# Tuning a nanobody against the UPF0235 protein Mhar_0009

The starting design was a nanobody modelled against the strands and adjoining loops of Mhar_0009, a UPF0235 protein from Methanotrichaceae. All structures and outcomes here were predicted by computer, and none was measured in an experiment.

Target sequence: MISPEDAREAIDPHPQGVLIRFEVAPGSSRLLVPSGYNPWRKALEAKLTERAERGRANQQLESAVAEIFGIPSHRVQVASGTKSYRKAVIVLGVGPEEAARRLAAGGLPAP

Starting nanobody: QVQLVESGGGLVQAGGSLRLSCAASGITFSFSDMAWYRQDPGKQRALVARISIDGNTYYDDSVKGRFTISRDNAKNTVHLQMNSLKPEDTAVYYCNALDDDTFRMYWGQGTQVTVSS

Computed backbone of the complex, before any changes:
């Protein structure tokens, strides 16, 4: 379980929203976003079922994050780390506190 | 110390072209995603174009087909070729680097582009 405080530490401001740090495990047996928090790197963890090839894991991460925020997937983009397990993900139109709450809740709808 | 220095801005008539350049130092350029943002007075900076370390590009819909982003990893430069310019393109244009290793964002000072009708 991820606390809002831990999720907040993985989030930086962006001019159009937030930048979120992720560490991903592609080719996992199940999809889990977020799957944990790495306090050393201040990044959320994610398990992805797609493999890293041809951007498939990145597209899956973008879609899973978009679902957490209830927004279209084009408002979420892997902005850095496209060939790395460490990813910077930009989410448009949200503030850091809302982002932390949504990520800690694991995609539950806002009240 | 990271420095991003933009050049190539100026005044141009509608329909004209400009080429913006950004010289980067103090970062590992080959591990940085590079982008151009623009800012209208009183508004937030908005993404115009991004180019990943692999050369993959993204463009805002308002500039697609008119603007081309490119990078030269040997010279540590990123460019924005702006064709068919419109008065709506008038803004301060900022070079941006997102370091793939540290995930820090770096910004240049900006260069003014003014498109007259």
């Amino acid at each position: 379980m991820i606390s809002p405080e831990d999720a907040r530490e993985a989030i930086d401001p962006h001019p159009q929203g937030v930048l979120i740090r992720f560490e991903v495990a592609p080719g996992s047996s199940r999809l889990l976003v977020p799957s944990g928090y790495n306090p050393w790197r201040k990044a959320l963890e994610a398990k992805l079922t797609e493999r890293a090839e041809r951007g498939r894991a990145n597209q899956q991460l973008e879609s899973a994050v978009a679902e957490i925020f209830g927004i279209p997937s084009h408002r979420v983009q892997v902005a850095s780390g496209t060939k790395s397990y460490r990813k910077a993900v930009i989410v448009l139109g949200v503030g850091p506190e809302e982002a932390a709450r949504r990520l800690a809740a694991g995609g539950l709808p806002a009240p | 110390q990271v420095q991003l220095v933009e050049s190539g801005g100026g005044l141009v008539q509608a329909g004209g072209s400009l080429r913006l350049s950004c010289a980067a130092s103090g970062i590992t350029f080959s591990f940085s995603d590079m982008a151009w943002y623009r800012q209208d007075p009183g508004k937030q900076r908005a993404l115009v174009a991004r180019i990943s370390i692999d050369g993959n590009t993204y463009y805002d819909d308002s500039v697609k087909g008119r603007f081309t982003i490119s990078r030269d990893n040997a010279k540590n430069t990123v460019h924005l070729q702006m064709n068919s310019l419109k008065p709506e393109d008038t803004a301060v244009y900022y070079c941006n680097a997102l370091d793939d290793d540290t995930f820090r964002m770096y910004w240049g000072q900006g260069t003014q582009v003014t498109v007259s009708s």

Residues are numbered sequentially along each chain, with no antibody numbering scheme, and every substitution is in the nanobody.

The nanobody's third binding loop, CDR3, lay across the strands. Its Leu98 rested on target Leu19, Ala79 and Ser80, and its Phe103 on target Arg21, Arg86, Lys87 and Ala88. Between them, Asp100 hydrogen-bonded to target Ser80 and Gly81, and Asp101 formed a salt bridge with target Arg86. From CDR1 and CDR2, Asp33 and Asp54 reached target Ser80 and Lys83, respectively. The framework also took part, with Tyr37, Gln44, Arg45, Leu47 and Trp107 meeting the target's His14–Gln16 loop.

## Trial 1: Leu98→Val

Valine replaced the CDR3 leucine that sat against target Leu19, Ala79 and Ser80. Predicted binding was greatly reduced, and the starting design remained the running best.

The variant could not be placed reliably on the target. Valine is hydrophobic too, but it is shorter and branches closer to the backbone, so it may have fitted this largely nonpolar patch poorly.

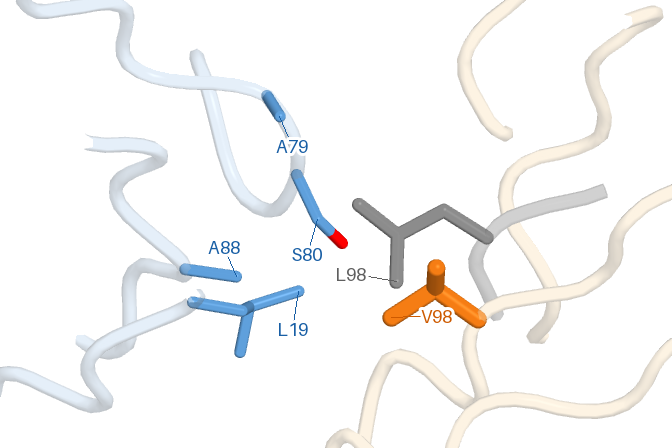
Leu98→Val is shown with the old side chain in gray, the new one in orange, and target Leu19, Ala79, Ser80 and Ala88 in blue. Each close-up shows one of several predicted models, with close polar atoms joined by dashes; the text goes by what most predictions agree on, which may be fewer bonds.

## Trial 2: Thr102→Trp

Thr102, a CDR3 residue with no consistent target contact, became tryptophan. The variant was predicted to bind better and became the running best.

The new ring lay against target Arg41 and Lys42, whose long side chains offer good surfaces for an aromatic group, and this probably explains the gain. Nearby, the backbone hydrogen bond of nanobody Asp101 moved from target Arg86 to Arg41. Nanobody Ile53 and Asp100 also picked up contacts with target Thr82.

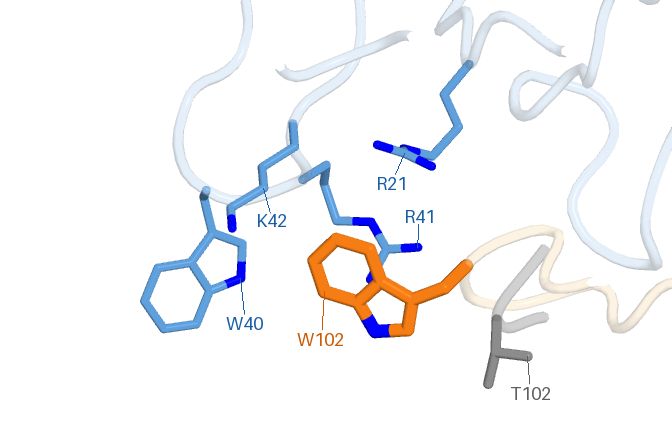
Thr102→Trp is shown beside target Arg21, Trp40, Arg41 and Lys42.

## Trial 3: Arg50→Leu

Arg50 in CDR2, which hydrogen-bonded to target Gln77, was changed to leucine. Predicted binding fell sharply, so the arginine stayed.

No dependable bound structure emerged. Leucine has neither arginine's reach nor its side-chain hydrogen-bond donors, which suggests that a long, polar residue mattered opposite this strand.

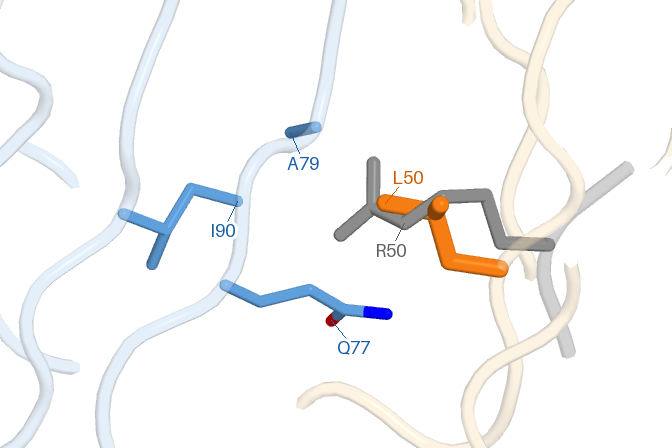
Arg50→Leu appears with target Gln77, Ala79 and Ile90.

## Trial 4: Leu98→Lys + Phe103→Ile

In the running best, Leu98 only grazed target Leu19, Ala79 and Ala88, while Phe103 lay against target Arg21, Arg86, Lys87 and Ala88. With lysine and isoleucine in their places, the nanobody was predicted to bind much worse, and neither was kept.

Its position on the target became uncertain. A charge facing a nonpolar patch could have been costly, as could the loss of the ring, but the trial did not separate them.

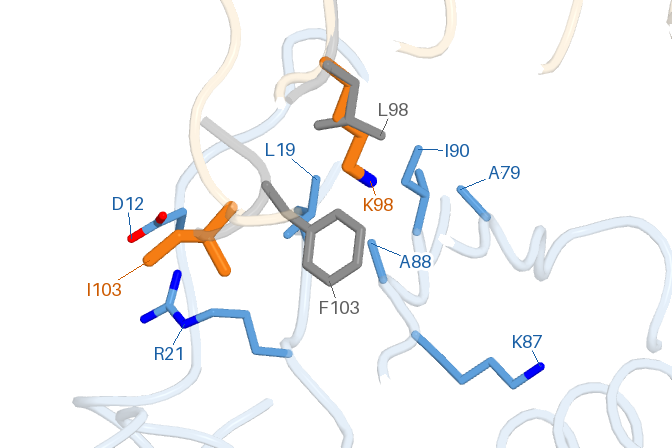
Leu98→Lys + Phe103→Ile is overlaid on the earlier design's pose, among target residues including Leu19, Arg21, Ala79 and Ala88.

## Trial 5: Arg50→Trp + Asp101→Gln

Arg50 hydrogen-bonded to target Gln77, and CDR3's Asp101 formed salt bridges with target Arg41 and Arg86. Exchanging them for tryptophan and glutamine greatly reduced predicted binding, leaving the running best in place.

There was no trustworthy complex to inspect. Neutral glutamine cannot form salt bridges and tryptophan is a rigid substitute for arginine, so either change may have contributed.

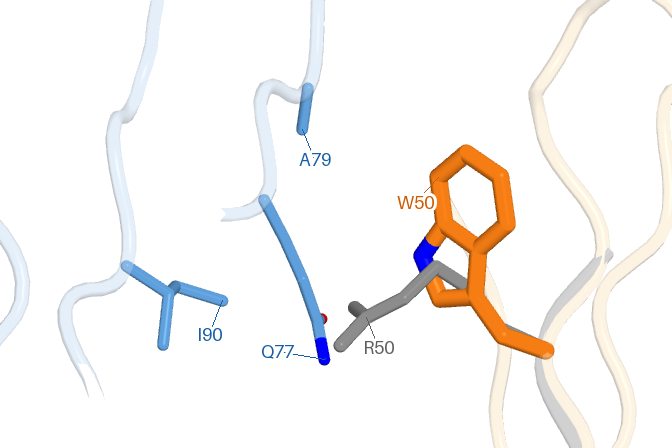
Arg50→Trp is overlaid on the earlier design's pose, near target Gln77, Ala79 and Ile90.

## Trial 6: Ile53→Phe + Leu98→Arg

Phenylalanine replaced Ile53 in CDR2, which leaned on target Gly81 and Thr82. Arginine replaced Leu98, which lightly touched target Leu19, Ala79 and Ala88. The variant was predicted to bind far worse and was dropped.

The binding arrangement was unresolved. As with lysine, a charge at position 98 plausibly suited the patch badly, although a ring at 53 might also have crowded the target loop.

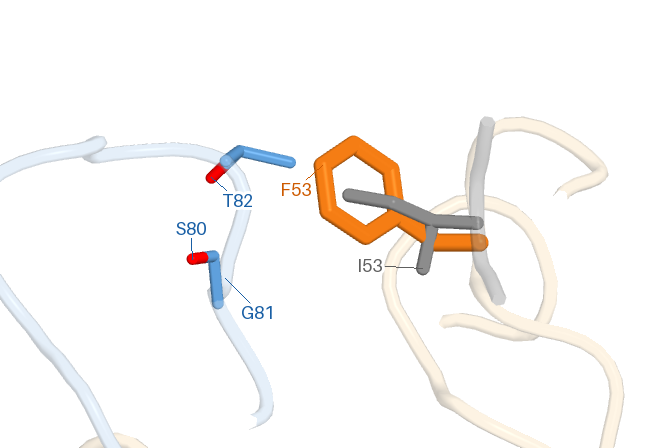
Ile53→Phe is overlaid on the earlier design's pose, beside target Ser80, Gly81 and Thr82.

## Trial 7: Ser52→Thr + Ile53→Ser

Two CDR2 neighbours changed together: Ser52, which had no lasting target contact, and Ile53, which rested on target Gly81 and Thr82. Predicted binding improved, and both substitutions joined Trp102 in the running best.

Thr52 brushed target Val78, and Ser53 hydrogen-bonded to the backbone of target Ser80. A small hydroxyl side chain may suit the loop's polar backbone better than isoleucine did, though neither substitution was tested alone.

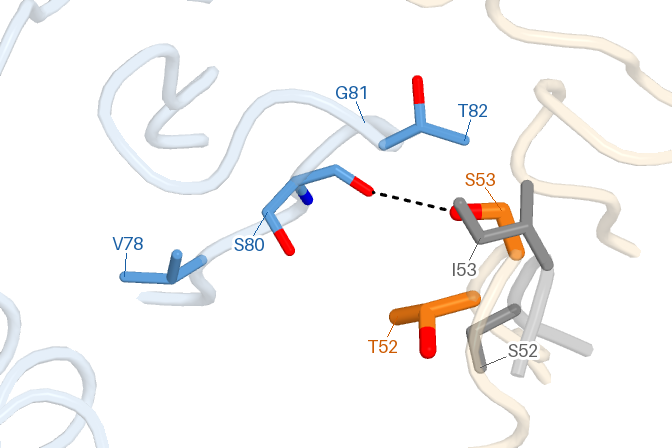
Ser52→Thr + Ile53→Ser is shown with target Val78, Ser80, Gly81 and Thr82.

## Trial 8: Trp102→Thr

Trp102, lying against target Arg41 and Lys42, was returned to threonine. This brought a large reduction in predicted binding, and tryptophan was retained.

Threonine again found no steady partner. Nanobody Asp101 lost its salt bridge with target Arg41, and its backbone hydrogen bond moved back to target Arg86. Together with trial 2, this suggests that the ring both supplied contact surface and helped its neighbour engage the target.

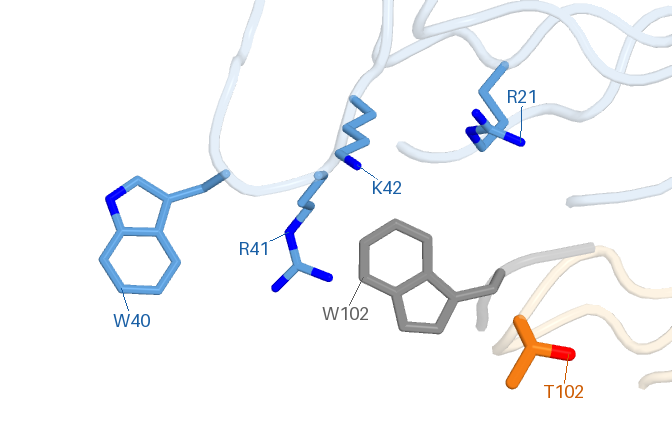
Trp102→Thr appears beside target Arg21, Trp40, Arg41 and Lys42.

## Trial 9: Asp33→Tyr

Asp33 in CDR1, by now resting on target Ala79, became tyrosine. The nanobody was predicted to bind much worse, and the running best stood.

Tyr33 touched target Ala79 and reached target Ile90, while nanobody Asp101 lost its salt bridge with target Arg41. The bulky ring may have nudged the nanobody enough to disturb another part of the interface.

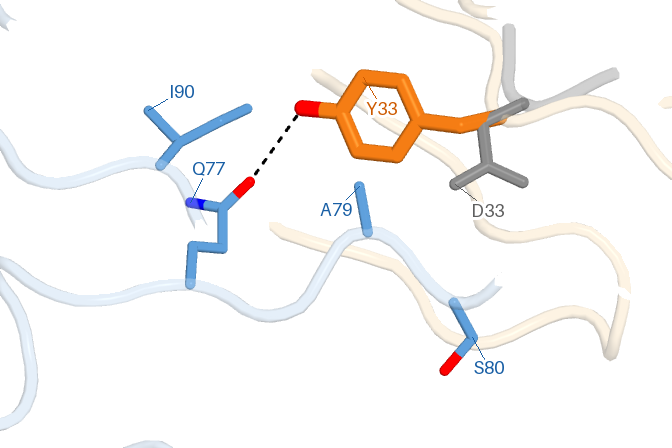
Asp33→Tyr is drawn with target Gln77, Ala79, Ser80 and Ile90.

## Trial 10: Trp102→Glu + Phe103→Asn

Polar residues replaced the adjacent CDR3 rings. Trp102 had covered target Arg41 and Lys42, and Phe103 had met target Arg21, Arg86, Lys87 and Ala88. Predicted binding dropped steeply, so both rings stayed.

The prediction gave no reliable placement. Glutamate might seem a natural partner for such a basic surface, but any charge attraction apparently failed to make up for losing the two aromatic side chains.

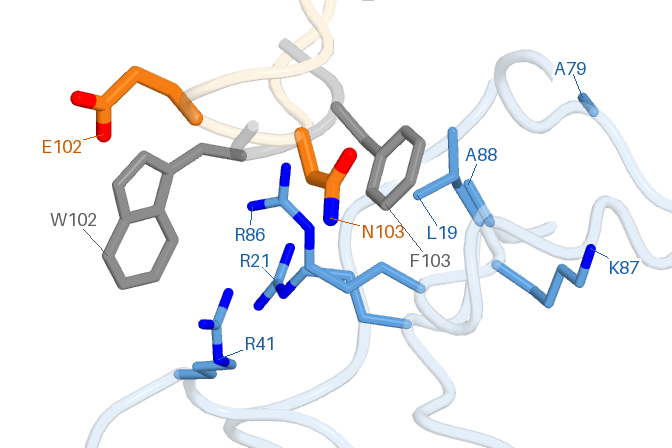
Trp102→Glu + Phe103→Asn is shown among target residues including Arg21, Arg41, Arg86 and Lys87.

## Trial 11: Asp33→Phe

Phenylalanine took the place of Asp33, next to target Ala79. Predicted binding was reduced, and the substitution was not kept.

Phe33 contacted target Ala79 and Ser80, and nanobody Phe103 reached target Gly81, but nanobody Arg50 lost its hydrogen bond to target Gln77. Both rings tried at position 33 had thus displaced a polar interaction elsewhere, hinting that room was limited.

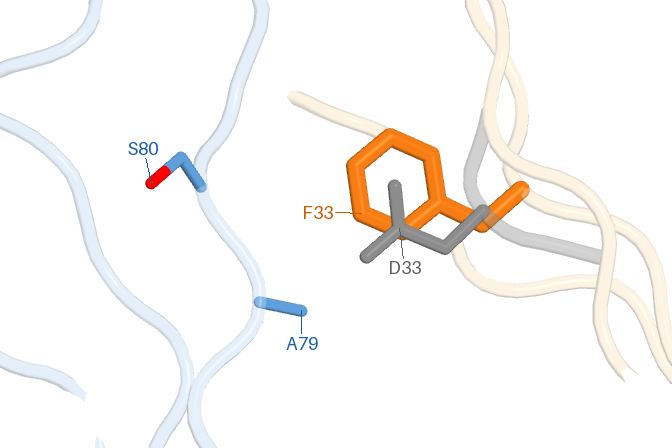
Asp33→Phe appears next to target Ala79 and Ser80.

## Trial 12: Asp33→Asn

Asp33, still against target Ala79, was changed to asparagine. This variant was predicted to bind far better and became the running best.

Asn33 settled against target Ser80, as did nanobody Thr52 and Phe103, while nanobody Asp54 gained a hydrogen bond to the backbone of target Thr82. Burying a charge without a partner is costly, so a neutral residue may have sat more comfortably against this loop. Unlike tyrosine and phenylalanine, asparagine removed the charge without adding bulk.

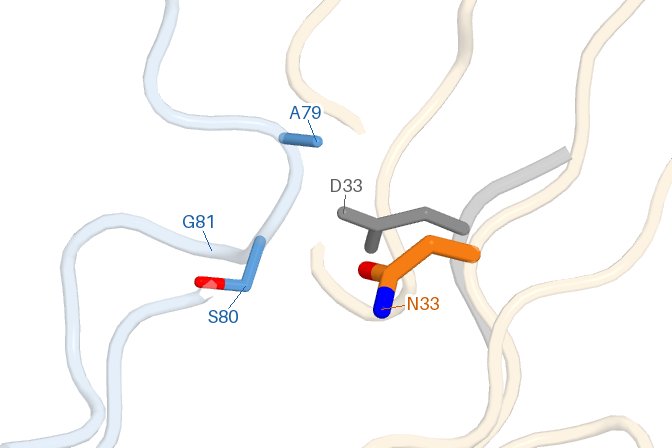
Asp33→Asn is shown with target Ala79, Ser80 and Gly81.

## Trial 13: Tyr58→Arg

Tyr58 in CDR2, which lay against target Gln77, became arginine. Predicted binding was essentially unchanged, and the running best kept its tyrosine.

Arg58 preserved that contact and added a salt bridge with target Glu62. Charged groups give up favorable interactions with water when they pair, which may be why the bridge brought no clear benefit.

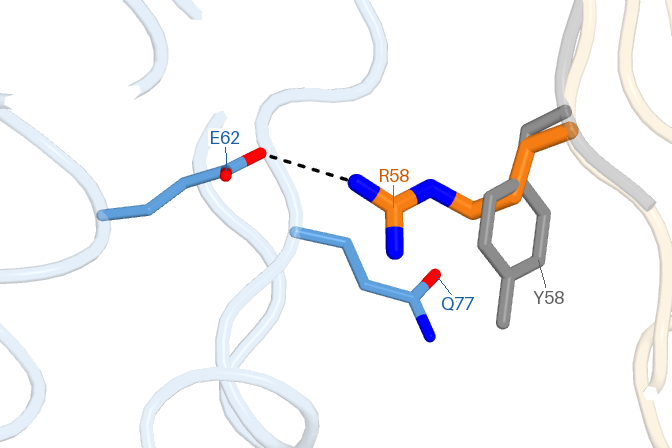
Tyr58→Arg is drawn beside target Glu62 and Gln77.

## Trial 14: Phe103→Tyr

This substitution added a hydroxyl to Phe103, then nestled among target Arg21, Ser80, Arg86, Lys87 and Ala88. Predicted binding was greatly reduced, and phenylalanine stayed.

Tyr103 kept those contacts except the one with target Ser80, and nanobody Tyr58 came away from target Gln77. These modest changes do not readily explain so large a loss. One possibility is that the hydroxyl lacked room or a hydrogen-bond partner.

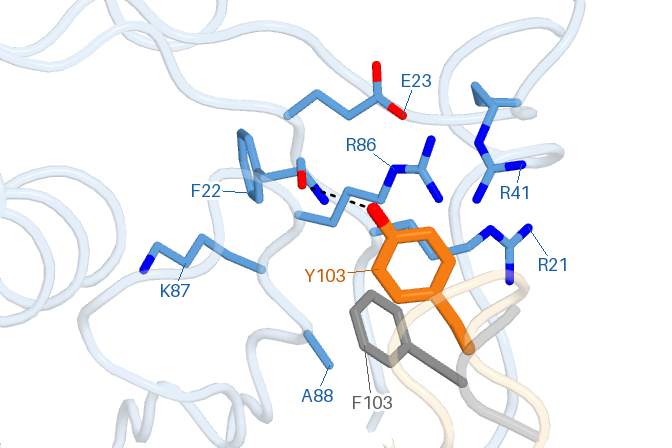
Phe103→Tyr appears among target residues including Arg21, Glu23, Arg86, Lys87 and Ala88.

## Trial 15: Asn56→Leu + Leu98→Phe

Leucine replaced Asn56 in CDR2, which skimmed target Thr82, and phenylalanine replaced Leu98, which sat on target Leu19. The result was predicted to bind much worse and was set aside.

No convincing bound arrangement was found. Phenylalanine kept position 98 hydrophobic but may have been too large, and an effect from position 56 could not be excluded.

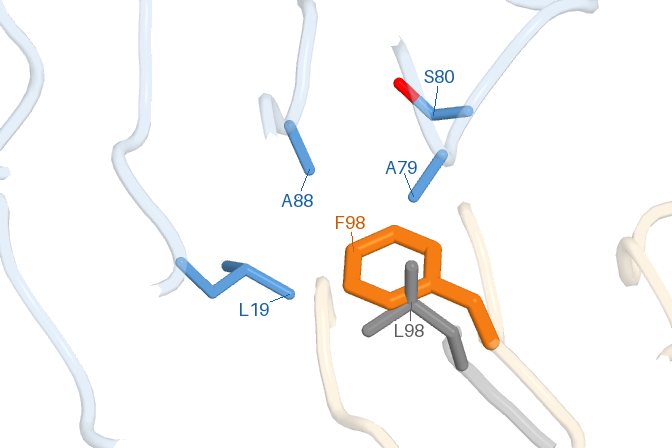
Leu98→Phe is shown with target Leu19, Ala79, Ser80 and Ala88.

## Trial 16: Asp54→Gly + Leu98→Pro

Asp54 in CDR2 touched target Gly81 and hydrogen-bonded to target Thr82, while Leu98 met target Leu19. Changing them to glycine and proline sharply reduced predicted binding, and neither was carried forward.

The complex was too uncertain to interpret. Glycine loosens a backbone and proline restricts it, so either could have reshaped its loop as well as removing side-chain contacts.

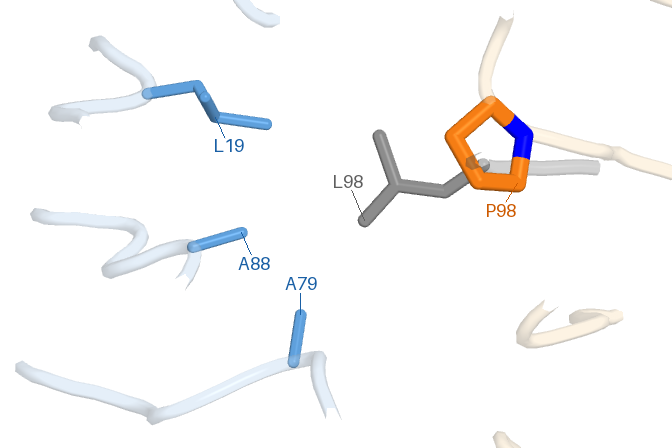
Leu98→Pro is overlaid on the earlier design's pose, near target Leu19, Ala79 and Ala88.

## Trial 17: Arg50→Gln + Phe103→Ile

Arg50 hydrogen-bonded to target Gln77 and lay on target Ala79, while Phe103 contacted target Arg21, Ser80, Arg86, Lys87 and Ala88. With glutamine and isoleucine there, the nanobody was predicted to bind far worse, and the running best held.

Gln50 kept both partners and added a hydrogen bond to the backbone of target Ala79. Ile103 gained target Leu19 but lost Ser80 and Lys87, and nanobody Tyr58 left target Gln77. The missing flat ring, or arginine's length and charge, may have outweighed the new contacts.

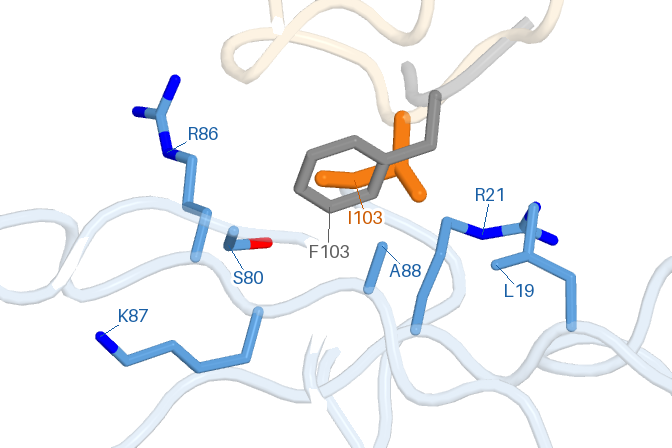
Phe103→Ile is drawn with target Leu19, Arg21, Ser80, Arg86, Lys87 and Ala88.

## Trial 18: Arg50→Val + Phe103→Tyr

Valine replaced Arg50 opposite target Gln77 and Ala79, and tyrosine replaced Phe103 against target Arg21, Ser80 and Arg86–Ala88. Predicted binding fell by a wide margin, and both substitutions were discarded.

The nanobody had no well-defined position on the target. Tyrosine alone had been damaging in trial 14, and valine, whose side chain cannot hydrogen-bond, may have compounded the problem.

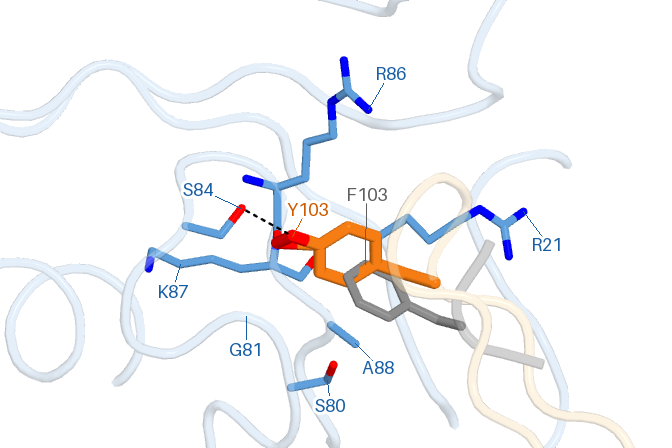
Phe103→Tyr is shown among target residues including Arg21, Ser80, Arg86, Lys87 and Ala88.

## The final design

The best design came from trial 12 and carried Asp33→Asn + Ser52→Thr + Ile53→Ser + Thr102→Trp. It was predicted to bind far better than the start, and its interface was modelled with confidence.

Final nanobody: QVQLVESGGGLVQAGGSLRLSCAASGITFSFSNMAWYRQDPGKQRALVARITSDGNTYYDDSVKGRFTISRDNAKNTVHLQMNSLKPEDTAVYYCNALDDDWFRMYWGQGTQVTVSS

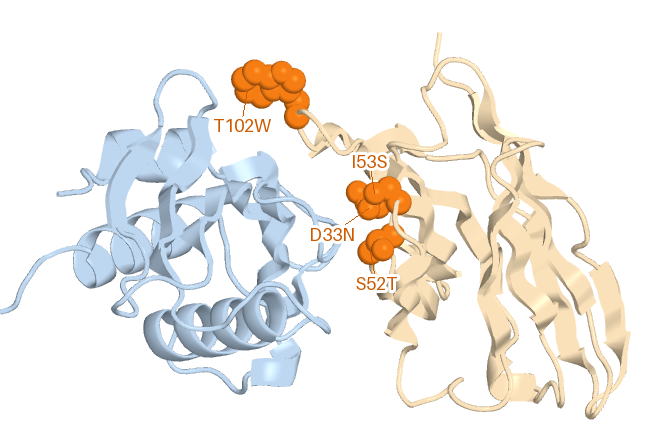
The whole final complex is shown with the target in pale blue, the nanobody in pale orange, and side chains that differ from the start as orange spheres.

## What this target wants from a binder

In CDR3, the predictions favor aromatic rings against the target's arginines and lysines: tryptophan at 102 and phenylalanine at 103, where even an added hydroxyl was costly. Beside them, Asp101 paired with target Arg41 and Arg86, though it was never changed alone. Leucine is preferred at 98, facing target Leu19. Every variant that replaced it fared far worse, although only valine was tested by itself.

Along the target's Ser80–Thr82 loop, the predictions favor compact polar side chains: neutral asparagine at nanobody position 33, and threonine and serine as a pair at 52 and 53, with Asp54 supplying hydrogen bonds. Opposite target Gln77, arginine is favored at 50, whereas 58 accepted tyrosine or arginine. Nanobody Tyr37, Leu47, Met105 and Trp107 held the target's His14–Gln16 loop but were not varied.

The predictions argue against bulky rings at 33, against giving up Arg50 or Leu98, and against trading the rings at 102 and 103 for smaller or more polar residues.